# Variants of a minibinder against a bacterial sulfate-transporting ATPase

The target was a sulfate-transporting ATPase from bacteria.

Target sequence: MGTILEINSLRKNFGEKTVVNGLSFKVKEGEILGFLGPNGAGKSTTISMITTILDFDEGKVLFEGREVNSDDNDFKKVLGYVPQDIALFNDLSAYDNVKFFGSLYGLKGSYLNNRVKETLDLVGLYDRKNDYPDSFSGGMKRRLNIACSIVHKPKILIMDEPTVGIDPQSRNNILEVVKSLRDEGTTIIYTSHYMEEVEAICNRIIILDNGNIVESGDKEEIKKKYSNKGLNNLEEIFLYITGKELRD

Starting binder sequence: DKERQRLIRRLEKRIAEYENELMEAFAAGEKDMALIERLMGVKRFALLVLDFVKEGGKPPQMVLDIIFN

Folding the sequences together gives this model.
């Protein structure tokens, strides 16, 4: 797998405080990369800069070997972002919500209609396509929000704590959607405070703390690295490395 | 036309306001993650709508209500 996204020495200060302190890492095509860290570690700031929502003070972001910035509309169209907050239009059916977001990304005609159908099928909501979001459970709203974020078939999908506030059954449905997207070739950056999810789906992980990468690599190699210290899962390893609880 | 250009200017102004709010939220530290996530989301959405309008699209009123209210 080649590199699809490369972050080189990314830095962001707010006044005197350094929030992201020269981060460098690569994302491989078709992987699920766990992007982890305690609150305040610089995760959201880094994601904002990678997705060009926030300017950075130093560094570069390269997509498929070319430098990108906030003026790059082509880069913006290959990105999908699944926000933690669900923003759906209650006056539109599930089908029309997904169709509207597809049109925002420039999809038109029969291709748009086909993508809406395929995407609703992927998230398990096609049978409810004519229903309205205010009749949906929290888990169904989350799956519809995912559909809206992927209808344009992004090459890179960022999922920001997609299972938070969601019941356990719906969490499993979300994780199955994530795996299906990877199997179709989508590259995914996944954030979660639930290490069991990271263990279940992520290929590689990056752990941020205080604006720095404090651990990175293949998930299984990291687990092996720390097994000599009696640490048997990612949650224990995370606590050992950062000294902080994930859910604090 | 004039109506489209007026909407473009309104969207650009609102996006700048979101940028300022987002910068303030980040400058306060990453303490209010819900606010940061909401501001990131709405700014991203407004940018997409801006491009849609620039290419001749006409956003529904409920879209405009989300962005401007």

The structures and binding effects described here, however plausible, were computed rather than measured.

## 1. Glu19 to Val, Ala27 to Met and Met33 to Ser

The first mutant changed the binder's Glu19 to Val, Ala27 to Met and Met33 to Ser, and it came out behind the starting design in the prediction. Position 19 had no lasting contact with the target as either residue. Met27 lay against target Phe14, as the alanine had, so the longer side chain found no new partner. Met33 had only grazed target Asn39 and Ser44, and the serine grazed just Asn39.

Elsewhere, binder Arg44 traded its hydrogen bond with target Thr51 for one to the backbone of target Leu79. These small shifts did not identify a cause, and the starting design was kept.

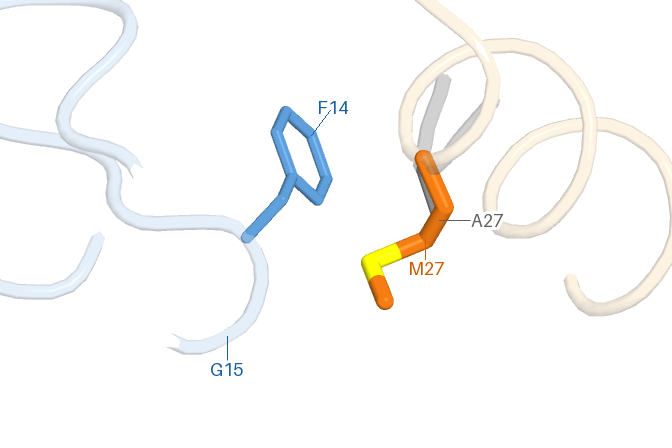
Ala27 to Met beside target Phe14 and Gly15, with the old side chain in gray, the new one in orange and target residues in blue. In every panel, a dashed line is a polar contact in that particular model; only those that persist from model to model count as bonds in the text.

## 2. Glu30 to Thr

Changing Glu30 to Thr left the prediction about the same. From the loop after the binder's first helix, the glutamate had rested against target Gly40 and Gly42, with hydrogen bonds to the backbone of Gly42 and to both backbone and side chain of Thr45. The shorter threonine gave all this up and merely brushed target Lys17, while binder Phe26 and Ala27 also lost contacts.

The polar network apparently contributed little, perhaps because its hydrogen bonds only repaid the cost of taking a carboxylate out of water. The replacement was not carried forward.

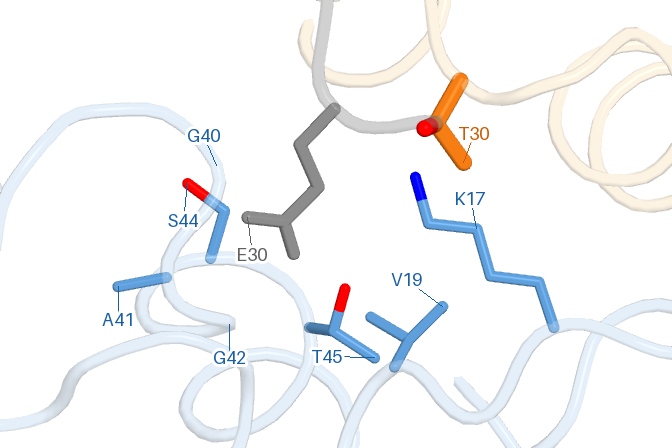
Glu30 to Thr, with target Lys17, Gly40, Gly42 and Thr45 among the residues shown.

## 3. Arg44 to Phe

Arg44 to Phe, in the binder's second helix, was strongly favored by the calculation. The arginine had lain along target Ile53 and Tyr81 and made a hydrogen bond to target Thr51. Phenylalanine kept the first two partners and also packed against target Thr51 and Leu79. In the first helix, binder Glu19 and Leu22 now reached target Leu54 and binder Met23 reached target Lys12, although Ala27 and Glu30 of the binder gave up some contact.

The patch around position 44 is largely nonpolar, so a flat, uncharged ring probably filled it well while avoiding the cost of burying a charge. This mutant became the best design so far.

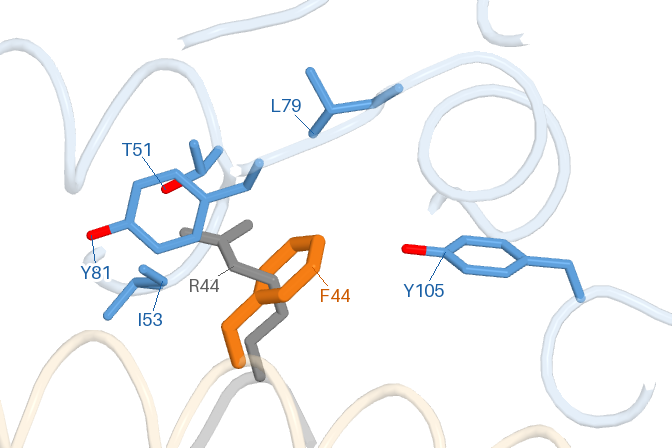
Arg44 to Phe among target Thr51, Ile53, Leu79, Tyr81 and Tyr105.

## 4. Glu37 to Leu, Pro60 to Val and Met62 to His

With Glu37 to Leu, Pro60 to Val and Met62 to His together, the predicted effect was strongly negative. Leu37, in the second helix, still touched target Gln84 and removed a negative charge from beside target Asp160. However, Pro60, in the loop before the third helix, had rested on target Phe100, and valine held no steady contact. His62 left the methionine's partners, target Phe89 and Leu92, for a hydrogen bond with target Asp91.

Lost hydrophobic packing was a likely cause, perhaps along with the loss of proline's backbone rigidity, but the replacements were not separated. None was kept.

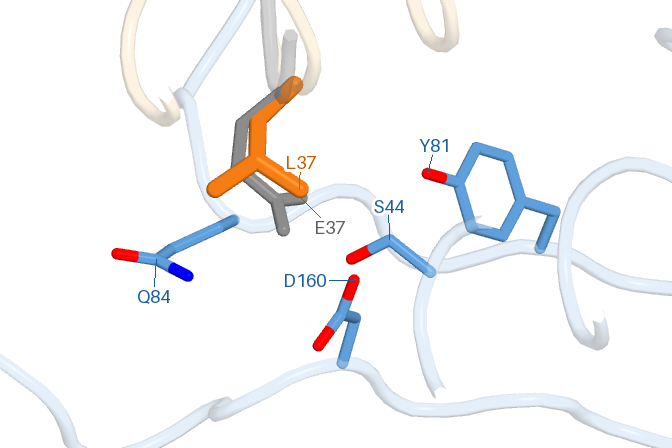
Glu37 to Leu near target Ser44, Tyr81, Gln84 and Asp160.

## 5. Phe44 to Ile

The Phe44 to Ile mutant was far inferior by the score to the best design so far. Isoleucine still touched target Ile53 and Tyr81 but did not reach Thr51 or Leu79. The first-helix contacts that had arrived with the phenylalanine also disappeared, and binder Glu19 ended up near the like charge of target Asp55.

Hydrophobicity alone was evidently not enough, and the site seemed to need the reach and broad face of the ring. Phe44 stayed.

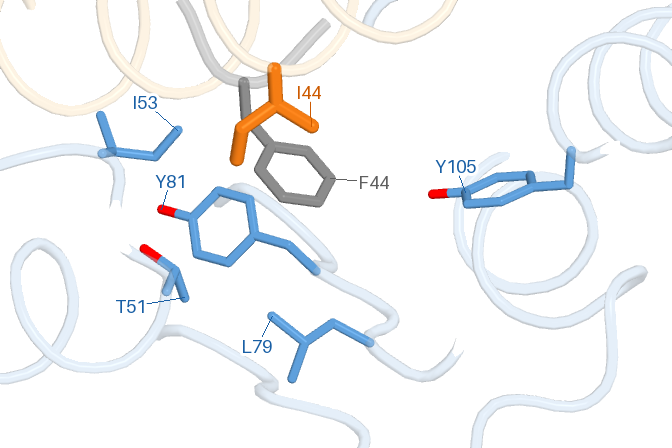
Phe44 to Ile with target Thr51, Ile53, Leu79, Tyr81 and Tyr105.

## 6. Met62 to Phe, Val63 to Ala and Ile66 to Arg

In the third helix, Met62 to Phe, Val63 to Ala and Ile66 to Arg together came out ahead in the prediction. Phe62 retained the contacts with target Phe89 and Leu92 and added Phe100, forming an aromatic cluster. The smaller Ala63 let go of target Phe89 but stayed on Phe100. Arg66 lay against target Phe89, as the isoleucine had, and also reached target Ala87, with hydrogen bonds to the backbones of Ala87 and Leu88. Binder Asp51 gained a contact with target Asn73.

Arginine can suit the rim of a hydrophobic patch, since its stem packs while its tip binds backbone carbonyls. The gain could not be assigned to any one replacement, and all three went forward in the best design so far.

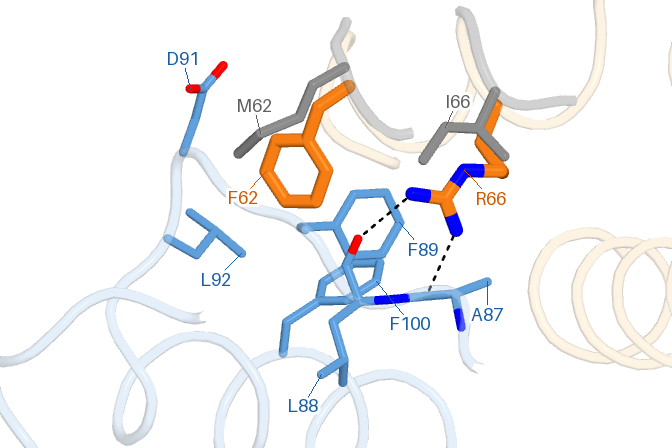
Met62 to Phe and Ile66 to Arg beside target Ala87, Leu88, Phe89, Leu92 and Phe100.

## 7. Met23 to Glu

Met23 to Glu, in the first helix, was computed to be roughly neutral. Methionine had touched target Lys12, Phe14 and Leu54. Glutamate formed a salt bridge with that lysine and stayed on Phe14, but lost Leu54, and binder Glu19 came close to the like charge of target Asp55. The new ion pair may simply have offset those costs. Met23 was retained.

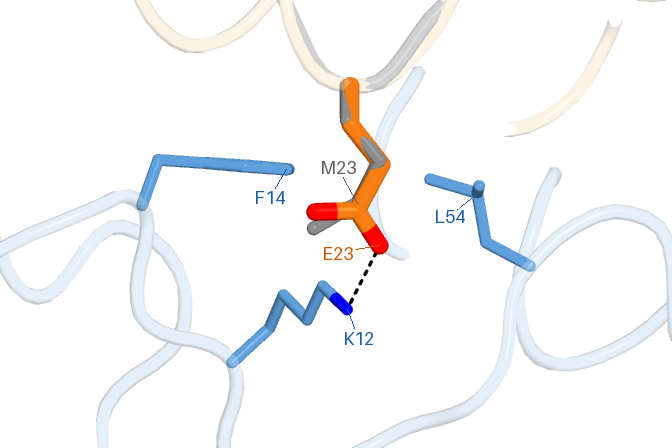
Met23 to Glu next to target Lys12, Phe14 and Leu54.

## 8. Glu37 to Lys

The charge reversal Glu37 to Lys made no clear difference to the prediction. Where glutamate had only leaned on target Gln84, lysine added a hydrogen bond to it and salt bridges with target Asp160 and Glu161. The charges were better matched, but ion pairs often yield little once dehydration and the ordering of a flexible side chain are paid for, which may have been the case here. The binder kept Glu37.

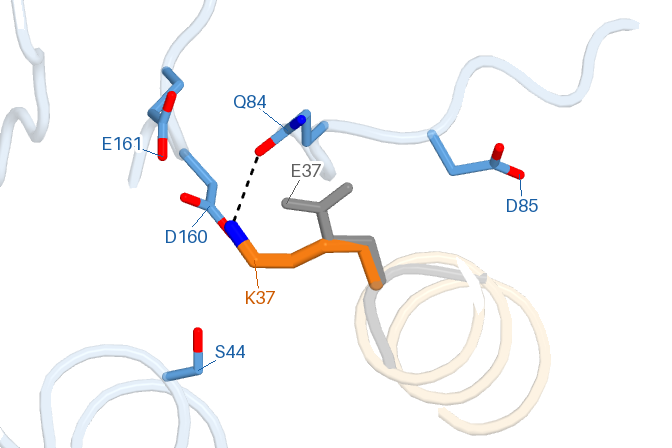
Glu37 to Lys with target Gln84, Asp85, Asp160 and Glu161.

## 9. Phe26 to Leu

Phe26 to Leu was neither favored nor disfavored by the calculation. This first-helix ring had spanned target Phe14, Ser44, Thr45 and Leu54, whereas leucine reached only Phe14. Nearby contacts shifted both ways: binder Ala27 gained target Phe14, binder Met40 exchanged target Ile53 for Ser44, and binder Met23 lost target Lys12.

Either the ring's extra contacts were worth little or its neighbors compensated. The best design so far continued with Phe26.

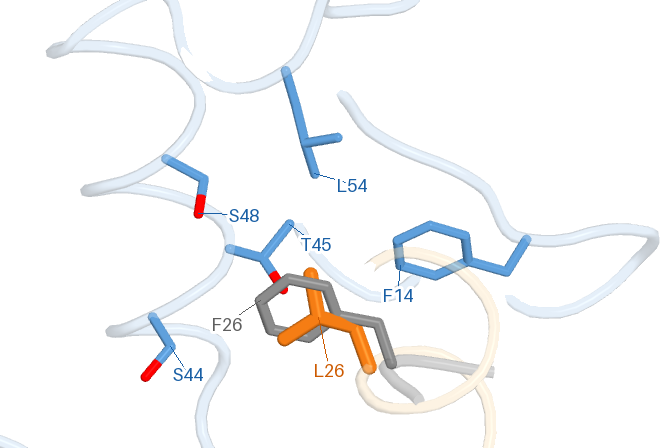
Phe26 to Leu facing target Phe14, Ser44, Thr45, Ser48 and Leu54.

## 10. Val49 to Ile

The Val49 to Ile mutant came out level with the best design so far in the prediction. Both side chains sat against target Leu104 from the second helix, and the added carbon found no new partner, while binder Phe52 slipped off target Ser103. The position seemed to accept either branched residue, and valine was kept.

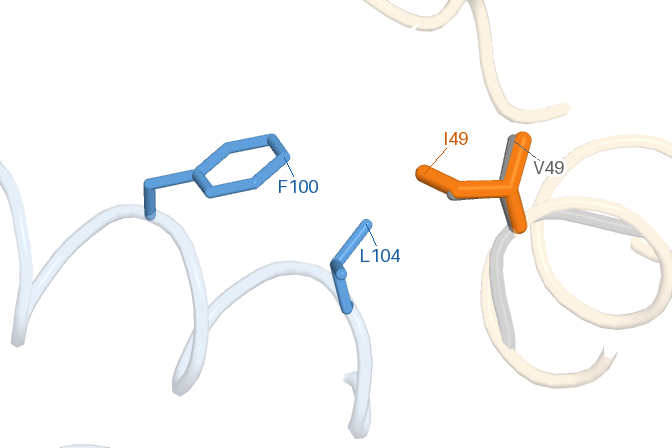
Val49 to Ile beside target Phe100 and Leu104.

## 11. Glu30 to Ser

For Glu30 to Ser, the predicted effect was negligible. By this stage the glutamate held only a hydrogen bond to the backbone of target Gly40, and serine made no persistent contact. Binder Glu37 and Met40 both picked up interactions with target Ser44. Together with the earlier threonine, this suggested that the loop side chain bore little of the interface. The replacement was not adopted.

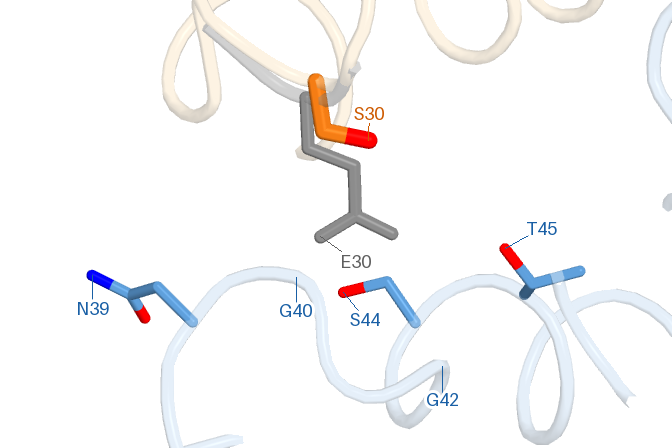
Glu30 to Ser near target Asn39, Gly40, Gly42, Ser44 and Thr45.

## 12. Leu22 to Met, Phe26 to Trp and Phe62 to Thr

Combining Leu22 to Met, Phe26 to Trp and Phe62 to Thr was computed to be highly unfavorable. Met22 touched target Ile53 instead of Leu54, and binder Glu19 and Met23 lost that leucine too. Trp26 kept most of the phenylalanine's partners and added a hydrogen bond to target Thr45. Thr62 stayed on target Phe89 but gave up Leu92 and Phe100, hydrogen bonding to target Asp91 instead.

As with histidine, a polar residue at 62 had exchanged hydrophobic packing for that aspartate. This was a plausible cost, though the disturbed first helix could have mattered as much. All three replacements were dropped.

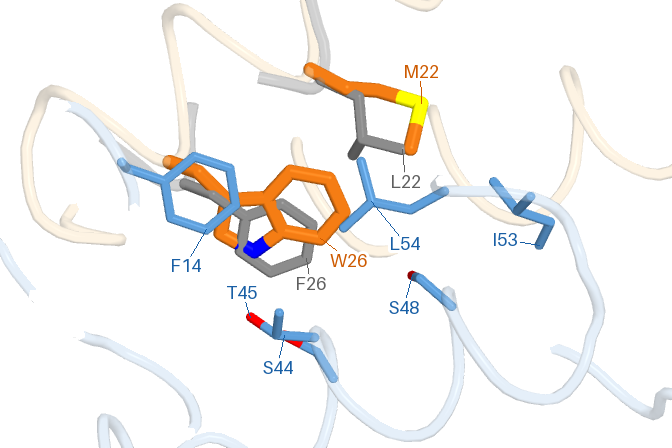
Phe26 to Trp and Leu22 to Met with target Phe14, Thr45, Ile53 and Leu54.

## 13. Lys43 to Trp, Phe45 to Met and Asp51 to Ser

The second-helix replacements Lys43 to Trp, Phe45 to Met and Asp51 to Ser put this mutant far behind in the prediction. Trp43 lay against target Thr52 and Ile53 but lacked the lysine's hydrogen bond to the Ile53 backbone. Met45 still met target Phe89, Phe100 and Phe101 but not Leu104, which binder Leu48 took up. Ser51 lost the aspartate's salt bridge with target Lys76 and only skimmed target Asn73. The first helix also shed contacts with target Leu54 and Lys12.

Each replacement removed a potentially useful interaction, so none could be singled out. The best design so far was unchanged.

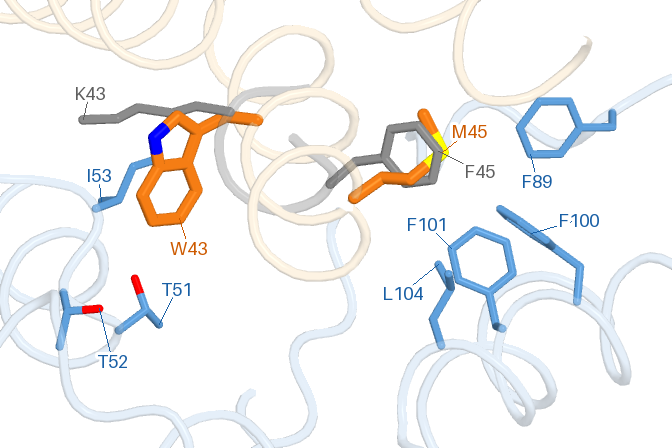
Phe45 to Met and Lys43 to Trp among target Thr52, Ile53, Phe89, Phe100, Phe101 and Leu104.

## 14. Glu19 to Trp, Lys43 to Arg and Phe45 to His

A mutant carrying Glu19 to Trp, Lys43 to Arg and Phe45 to His was strongly disfavored by the calculation. Glu19 had rested on target Leu54, whereas the tryptophan made only glancing contact there. Arg43 preserved the lysine's packing and backbone hydrogen bond with target Ile53. His45 held on to target Phe101 alone, losing Phe89, Phe100 and Leu104.

A smaller, polar ring in that hydrophobic pocket was the likeliest problem, although it was not tested alone. These replacements were set aside.

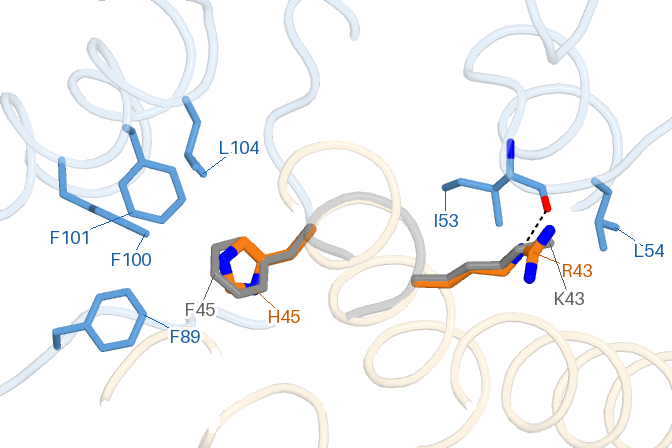
Phe45 to His and Lys43 to Arg with target Ile53, Phe89, Phe100, Phe101 and Leu104.

## 15. Glu37 to Trp, Phe44 to Ile and Phe45 to Asp

Glu37 to Trp, Phe44 to Ile and Phe45 to Asp had a large negative predicted effect. Trp37 kept target Gln84 and added packing and a hydrogen bond with target Asp160. Ile44 again fell short of target Thr51 and Leu79, and Asp45 lost the ring's contacts apart from a faint one with target Phe101.

Isoleucine at 44 had already been costly alone, and a carboxylate facing the target's aromatic pocket probably added to the penalty. Nothing was carried forward.

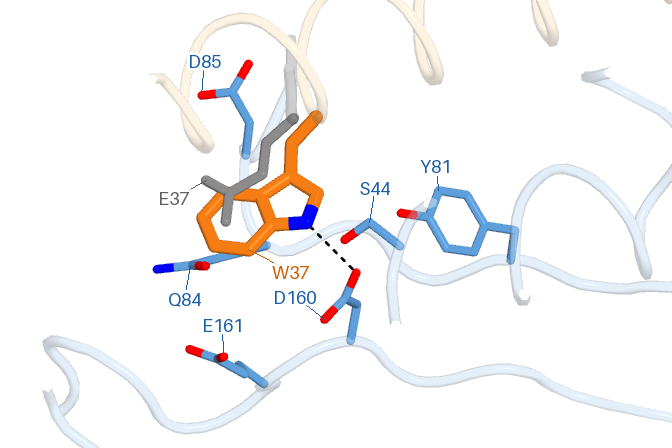
Glu37 to Trp near target Tyr81, Gln84, Asp160 and Glu161.

## 16. Phe44 to Ile

Phe44 to Ile, now made alone in the design containing Phe62, Ala63 and Arg66, was inferior by the score, though less severely than in mutant 5. Once more the isoleucine kept target Ile53 and Tyr81 while losing Thr51 and Leu79, and the first helix lost contacts with target Leu54 and Lys12. The recurring pattern suggested that the ring both filled its own site and helped seat the neighboring helix. Phe44 remained.

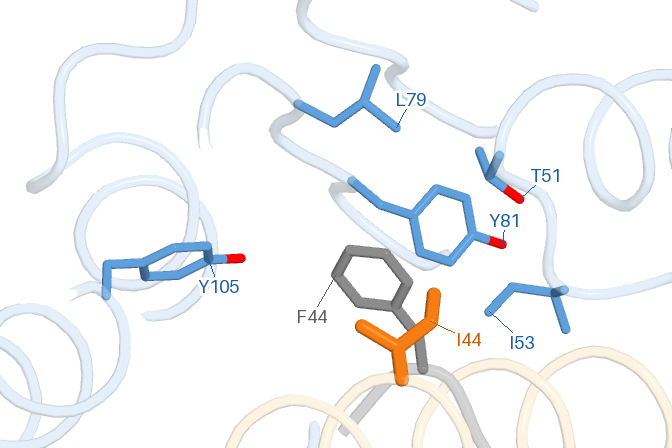
Phe44 to Ile surrounded by target Thr51, Ile53, Leu79, Tyr81 and Tyr105.

## 17. Ala63 to Trp

Ala63 to Trp was computed to be unfavorable. The alanine had touched only target Phe100, and tryptophan extended from the third helix to target Phe89 and Leu104 as well. Binder Leu48 gained target Lys76 and Leu104, but binder Phe45 lost target Phe100 and binder Phe52 lost target Ser103.

The bulky indole may have crowded a patch that was already well filled, gaining its contacts at its neighbors' expense. Ala63 was kept.

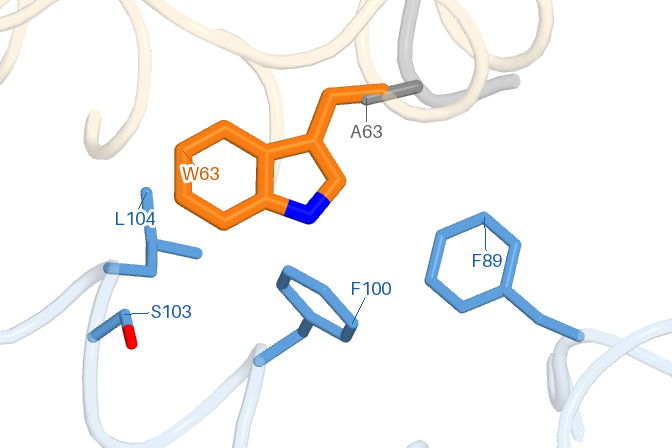
Ala63 to Trp beside target Phe89, Phe100, Ser103 and Leu104.

## The final design and what the predictions favor

The overall best was mutant 6, which carried Arg44 to Phe, Met62 to Phe, Val63 to Ala and Ile66 to Arg. It came out far ahead of the start in the prediction, with a confidently modelled interface.

Final binder sequence: DKERQRLIRRLEKRIAEYENELMEAFAAGEKDMALIERLMGVKFFALLVLDFVKEGGKPPQFALDRIFN

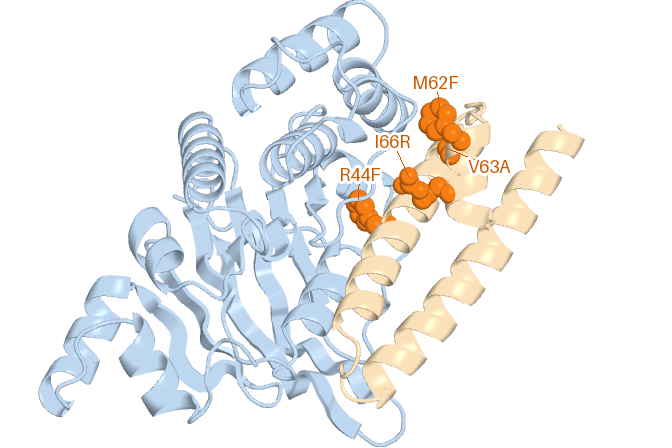
The whole final complex, with the target in pale blue, the binder in pale orange and the side chains that differ from the start as orange spheres.

The predictions favored an interface built around two adjacent rings on the binder's second helix. The clearest evidence was for Phe44, which lay against target Thr51, Ile53, Leu79 and Tyr81 and outperformed both arginine and isoleucine. Binder Phe45 filled the pocket of target Phe89, Phe100, Phe101 and Leu104. Every mutant that replaced it fell far behind, though each carried other replacements too.

On the third helix, the favored combination was a hydrophobic ring at 62, a small residue at 63 and an arginine at 66 reaching the target backbone. Tryptophan at 63 was disfavored alone, and polar residues at 62 appeared only in strongly disfavored combinations. Binder Lys43, Asp51 and Glu55 made polar contacts with target Ile53, Lys76 and Lys77 respectively, but their individual worth was not established.

Binder positions 23, 26, 30, 37 and 49 tolerated the single replacements tried, and new salt bridges from 23 or 37 brought no predicted gain. Overall, the calculations favored covering the target's hydrophobic patches with well-fitting phenylalanines, without crowding them or trading their packing for charges and hydrogen bonds.